Interviewer: A loop proline, just past the end of a strand, marks this site on a bacterial cupin type-2 domain-containing protein. The target sequence is: MQTIRVEETEGEVFPAGRRSCILGGPRGLPVEQFAVGHSTLFPQGAIPEHAHSNEEVYVVLAGRGEMRVGNDVRQVAATTAIYIPSNVPHSLINDSDEDLVVMWMYAPGGVVGHWEDERGGRPA

The starting design, an 82-residue minibinder, is: MESLYDYLDRELERTARALGAPWAAVRAYRDNLREFRRRGGRRPWANARALGRLSRRELEMFWIFRRAGARAKKRYLRRLRR

Modelled complex:
């Protein structure tokens, strides 16, 4: 049995105000067919809008925020799971004063490219 | 009575001193507090481009301040309850 703790996983803080790390897939657990990760969105932080061919699920573990999937915008809270279809633009904004904690998983696995643009402070 | 902005600025200075925070992070958060005040105490407008110019350490420190500021805001507002 292989395990990983979020605290032991290399993570990164992004200009949009989240700490994200990969738990399995490109790094971490040797997941071959999908990727799984963890993000903490700080107060008024975000996962900025982006799209990719991978289908994805977010699961909110704590807190609340505004989720956008295409033209559908809703408030989401723990313990909501959110389906994101292939190639649909999506974003998650923490509009509260508490941390918003989410796990995410997408398939097929591999590295998605939007993190590099985000490191440069891409406008929202 | 001390304003919310003055309280948050004082808490920033205390936290920055305790952590030996880099100047760039302190300046970025102070600019964020000015914007918060200018917008009437609503959440600050995101300035991801300006934050993208910070080093990783500076950026991490900025968000430590933002989280601490959110907690301090809650403490301040609780003290105003009757």

What is the evidence based on?

Designer: Every structure and binding effect here is computed rather than measured. Each round compares a binder variant with the reference, the best design so far.

Interviewer: How does p.Arg49Glu alter the way the binder recognises the target?

Designer: Predicted recognition improves, making this the reference. In helix 3, Arg49 makes a backbone hydrogen bond with target Gly121, whereas Glu49 only grazes that glycine and Gly120. These contacts don't explain the gain.

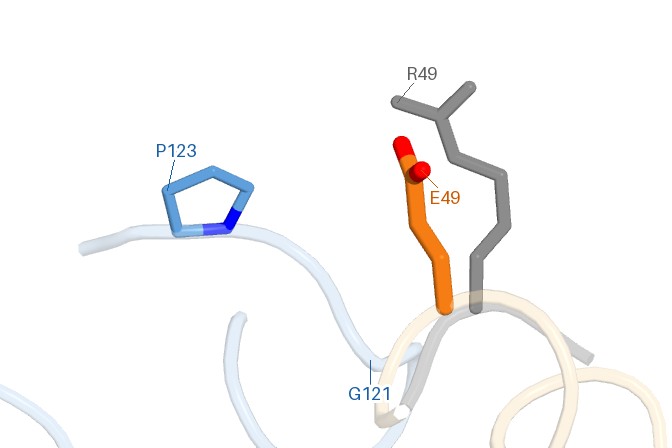
Binder p.Arg49Glu, old side chain gray and new orange, with target Gly121 and Pro123 in blue. Here and below, any dashes link polar atoms that lie close in one sampled model; the text counts only contacts that most of the models share.

Interviewer: Could p.Trp23Glu with p.Gly52Ala give a tighter hold?

Designer: Yes, the modelled hold is tighter, and both carry forward. Position 23, in helix 2, has no lasting target contact either way. In helix 3, alanine's methyl group turns glancing contact into packing against target Pro15 and Gly120. Alanine also suits helices, but neither change can take sole credit.

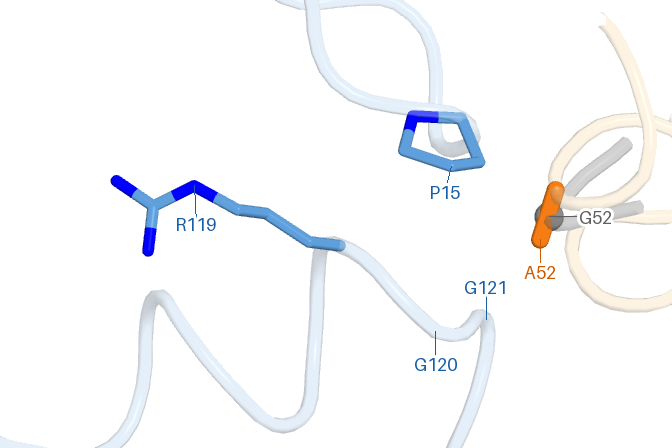
Binder p.Gly52Ala with target Pro15, Arg119, Gly120 and Gly121.

Interviewer: What's the binding verdict on p.Ala48Ile with p.Arg67Lys?

Designer: Unfavorable: weaker predicted binding. Ile48, in helix 3, reaches beyond target Pro15 to Ala16 and Gly121. Lys67, in helix 4, keeps the salt bridge to target Asp99 but trades Phe42 for Pro43. Binder Lys73 also loses its bridge to target Asp97. The losses may outweigh the added contacts.

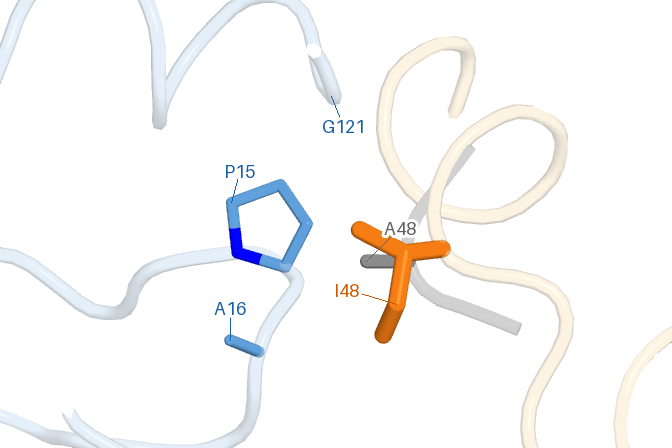
Binder p.Ala48Ile with target Pro15, Ala16 and Gly121.

Interviewer: How does p.Arg56Phe affect recognition?

Designer: Computed recognition worsens sharply. Arg56, in helix 4, brushes target Glu12, while phenylalanine rests on Val13 instead, and binder Arg66 comes off target Pro43. This acidic edge may prefer a flexible, positive side chain.

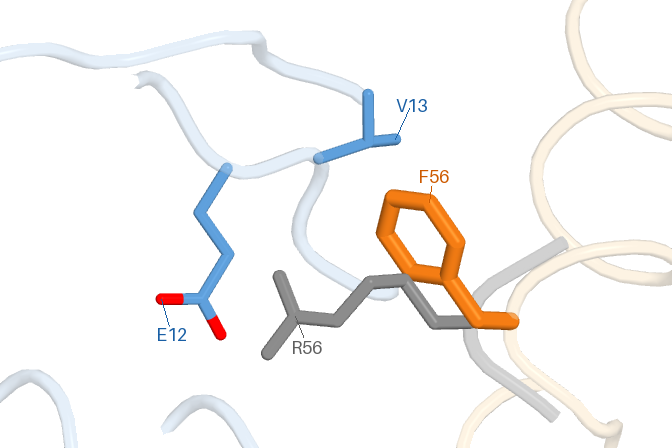
Binder p.Arg56Phe with target Glu12 and Val13.

Interviewer: Could p.Asn32Tyr and p.Arg43Trp tighten the hold?

Designer: Yes, a much tighter hold is predicted, and both join the reference. Position 32, in helix 2, now just reaches target Gln44. Loop residue 43 stays against Gln44 but gives up a hydrogen bond to the backbone of target Asp95. Meanwhile, binder Trp45 settles onto target Ile93, Asn94 and Asp95, so the pair may help by repositioning the loop.

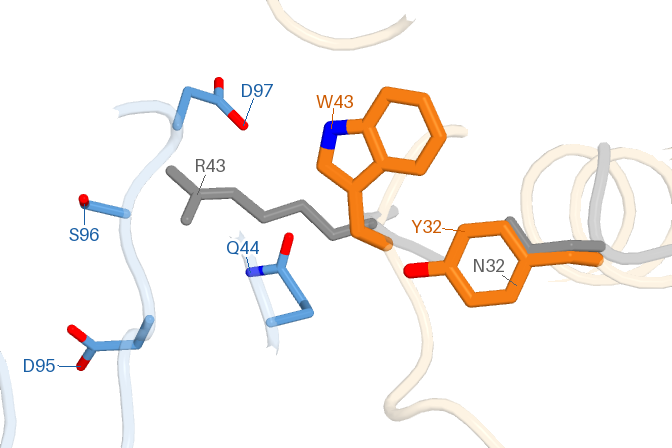
Binder p.Arg43Trp and p.Asn32Tyr with target Gln44, Asp95, Ser96 and Asp97.

Interviewer: What's the verdict on p.Leu59Phe?

Designer: Unfavorable: far weaker binding is expected. Leu59, in helix 4, fits against target Val13, Phe14 and Pro15. With phenylalanine, the binder cannot be placed reliably, perhaps because the rigid ring is too bulky there.

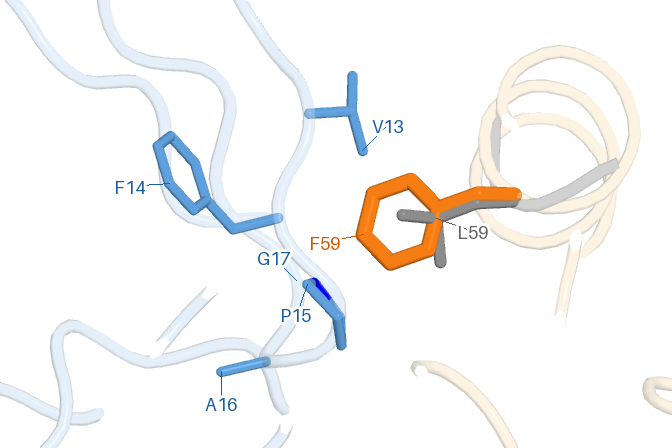
Binder p.Leu59Phe, laid onto the earlier design's pose, with target Val13, Phe14 and Pro15.

Interviewer: What do p.Ala50Val and p.Lys74Arg do to recognition?

Designer: Predicted recognition is essentially unchanged, so neither is kept. Position 50, in helix 3, stays clear of the target. In helix 4, position 74 exchanges a salt bridge with target Glu98 for a hydrogen bond to the backbone of Asp97, possibly an even trade.

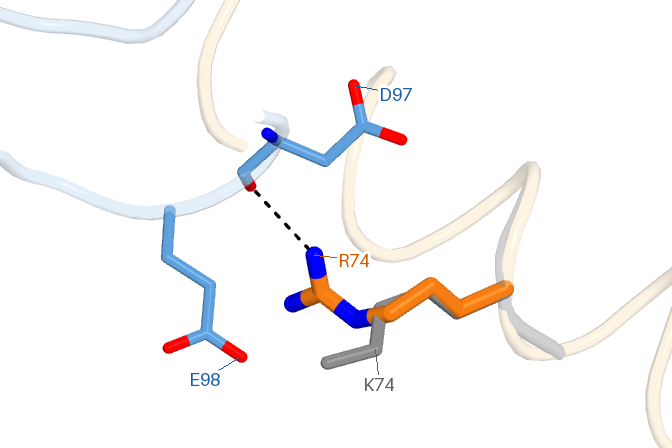
Binder p.Lys74Arg with target Asp97 and Glu98.

Interviewer: Could p.Trp63Tyr strengthen the hold?

Designer: No, the computed hold is far looser. Trp63, in helix 4, spans target Ala16, Gly17, Phe42, Gln44 and Gly45. Tyrosine reaches target Val13 and hydrogen-bonds to the backbone of Pro15 and Gly17, but leaves Ala16, Gln44 and Gly45. Binder Arg66 and Ala70 also lose target Asp97. The new bonds apparently cannot replace tryptophan's broad coverage.

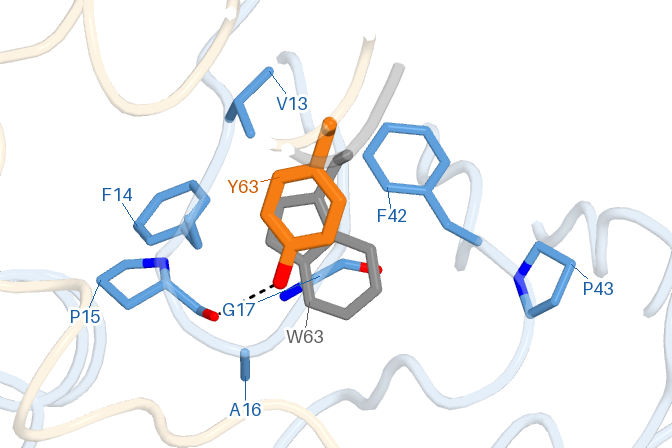
Binder p.Trp63Tyr with target Val13, Pro15, Ala16, Gly17 and Phe42.

Interviewer: Where does the verdict fall on p.Lys73Asn?

Designer: Favorable: stronger predicted binding, and a new reference. Lys73, in helix 4, only skims target Asp97 by now, and asparagine makes no persistent contact. The benefit may be indirect: binder Ala48 gains target Ala16 and binder Ala70 gains target Pro43. However, binder Arg66 loses its bridge to target Asp97, and binder Arg67 nears the like-charged target Arg19.

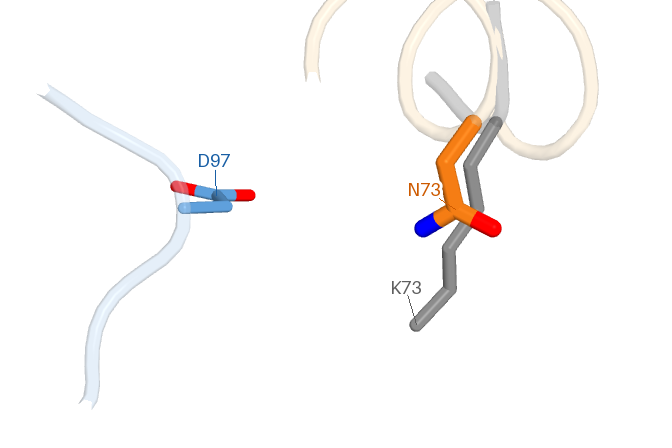
Binder p.Lys73Asn with target Asp97.

Interviewer: How does recognition respond to p.Trp45Gly with p.Ala48Ser?

Designer: Modelled recognition stays about the same, and the reference stands. Glycine gives up the loop's packing on target Ile93, Asn94 and Asp95, and hardly reaches Gln44. Ser48 keeps target Pro15 and swaps Ala16 for Gly121, while binder Ala46 picks up target Ala16. Trp45 thus looks dispensable, at least in this pairing.

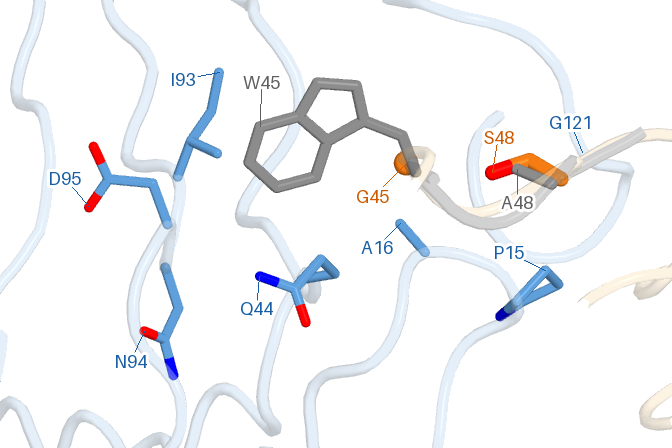
Binder p.Ala48Ser and p.Trp45Gly with target Pro15, Ala16, Gln44, Ile93, Asn94, Asp95 and Gly121.

Interviewer: Might p.Leu51Ile with p.Trp63Phe give a firmer hold?

Designer: No, a far looser hold is predicted, with no dependable bound arrangement. In the reference, Leu51 of helix 3 lies against target Pro15, and Trp63 bridges the target loops carrying Ala16 and Phe42. The smaller ring is a plausible cause, given the tyrosine result, but isoleucine's different branching could contribute.

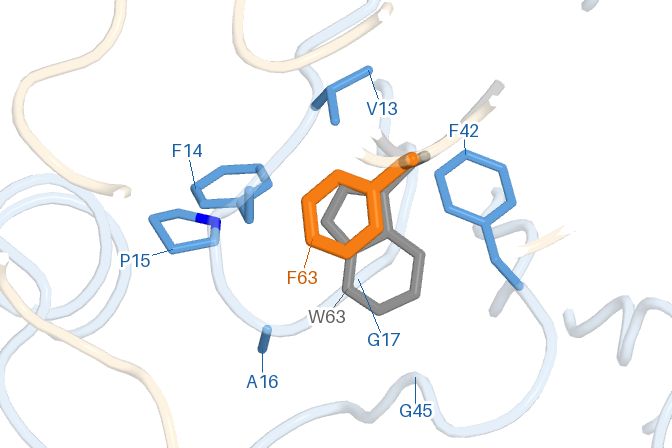
Binder p.Trp63Phe with target Val13, Ala16, Gly17, Phe42 and Gly45.

Interviewer: What's the binding verdict on p.Trp45His with p.Trp63Leu?

Designer: Unfavorable: much weaker computed binding, and the binder's placement becomes uncertain. Both tryptophans lie against the target in the reference. Since position 45 tolerates glycine alongside Ser48, losing the broad ring at 63 seems the likelier cause, though it isn't isolated here.

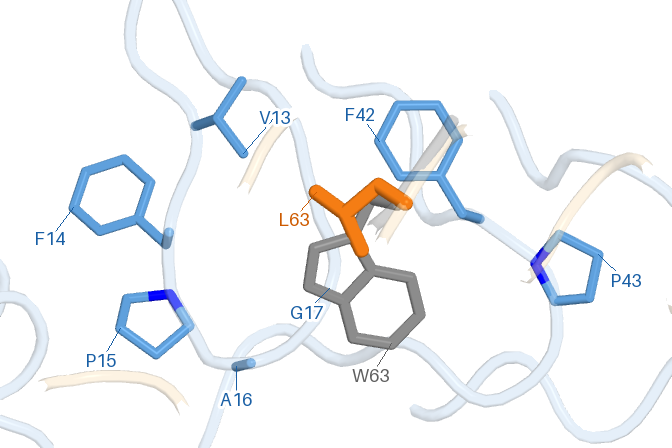
Binder p.Trp63Leu with target Val13, Ala16, Gly17 and Phe42.

Interviewer: How does p.Tyr32Ile alter recognition?

Designer: Predicted recognition worsens. Tyrosine's light touch on target Gln44 disappears, along with binder Arg66's hydrogen bond to target Pro43 and binder Lys74's packing against target Asp97. Tyr32 may help position other interface residues.

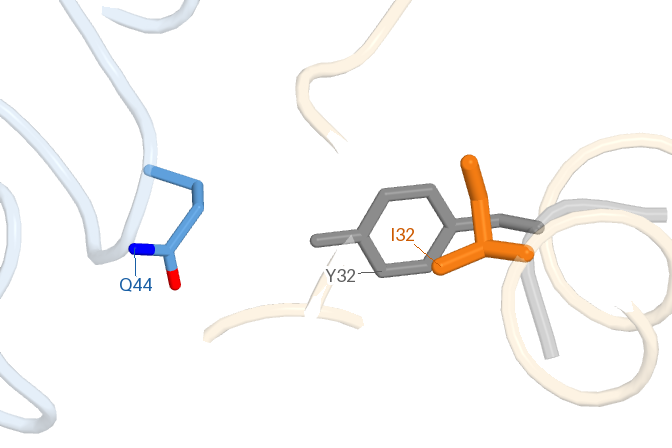
Binder p.Tyr32Ile with target Gln44.

Interviewer: Could p.Glu49Arg with p.Leu59Met tighten the hold?

Designer: No, the expected hold stays similar, and neither is kept. Arg49 regains its backbone bond with target Gly121 and adds a hydrogen bond to Gly120. Flexible methionine covers target Val13, Phe14 and Pro15 as leucine does, while binder Arg56 loses its bond to target Gly11. Methionine seems tolerated, although the two changes could offset each other.

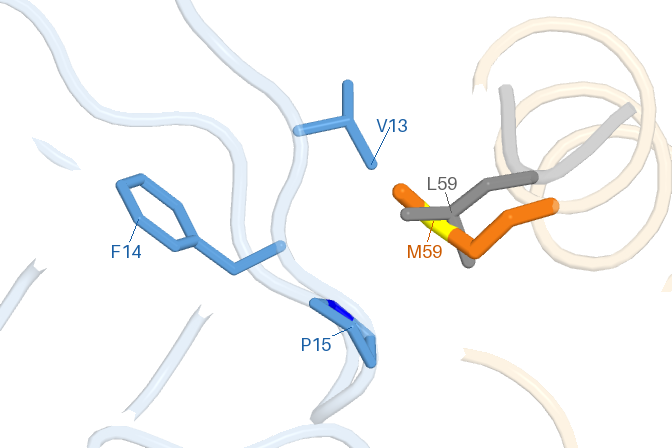
Binder p.Leu59Met with target Val13, Phe14 and Pro15.

Interviewer: What's the verdict on p.Leu59Asp?

Designer: Unfavorable: far weaker predicted binding, with no trustworthy placement on the target. Aspartate would put a short, charged side chain on the nonpolar patch leucine covers, where shedding water is probably costly.

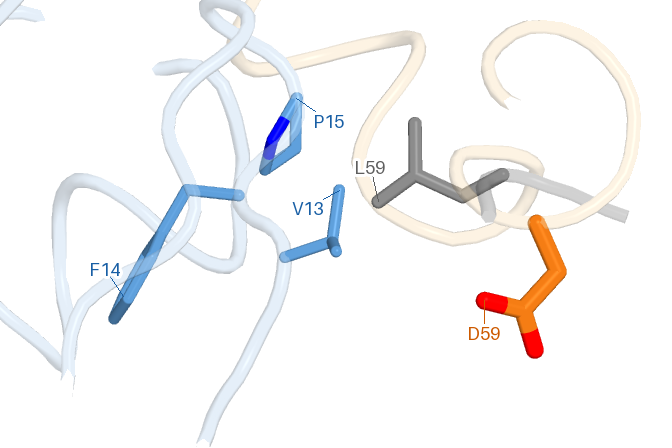
Binder p.Leu59Asp, laid onto the earlier design's pose, with target Val13, Phe14 and Pro15.

Interviewer: What does p.Arg66Ala do to recognition?

Designer: Modelled recognition worsens. Arg66, in helix 4, lies along target Pro43 and hydrogen-bonds to its backbone and to Gln44. Alanine scarcely reaches that proline, and binder Ala48 and Lys74 lose some packing too. Both length and hydrogen bonding probably matter here.

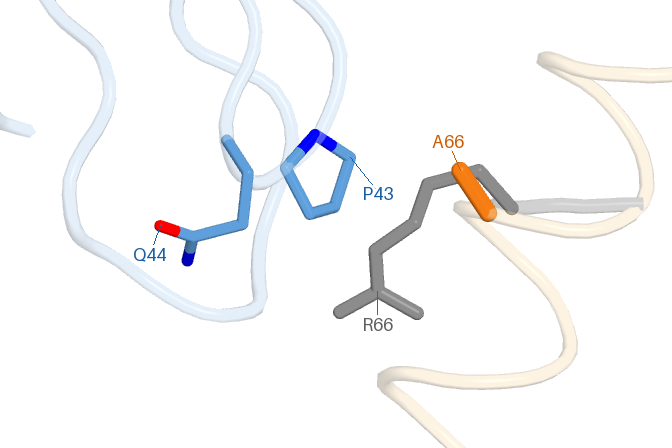
Binder p.Arg66Ala with target Pro43 and Gln44.

Interviewer: Which design ranks highest overall?

Designer: The one carrying p.Trp23Glu, p.Asn32Tyr, p.Arg43Trp, p.Arg49Glu, p.Gly52Ala and p.Lys73Asn. It ranks far above the start, with a confidently predicted interface. Its sequence is: MESLYDYLDRELERTARALGAPEAAVRAYRDYLREFRRRGGRWPWANAEALARLSRRELEMFWIFRRAGARANKRYLRRLRR

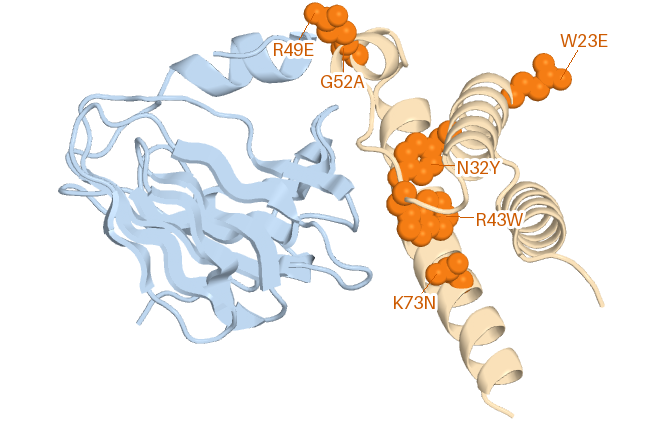
The final complex, target pale blue and binder pale orange, with side chains that differ from the start as orange spheres.

Interviewer: What does this target want from a binder?

Designer: The predictions favor a nonpolar core on helix 4: leucine, or perhaps methionine, at 59 against target Val13, Phe14 and Pro15, and tryptophan at 63 reaching from target Ala16 to Phe42 and Gly45. Binder Ala48, Leu51 and Ala52 gather around the same proline.

Around that core, they favor arginine at 56 by the backbone of target Gly11, arginine at 66 by target Pro43 and Gln44, and the binder's aromatic pair, Tyr32 and Trp43, near that glutamine. Positive side chains at 67 and 74 meet target Asp99 and Glu98, while 73 does better as asparagine than lysine.

They argue against phenylalanine at 56 or 59, aspartate at 59, isoleucine at 32, alanine at 66, and smaller substitutes for Trp63.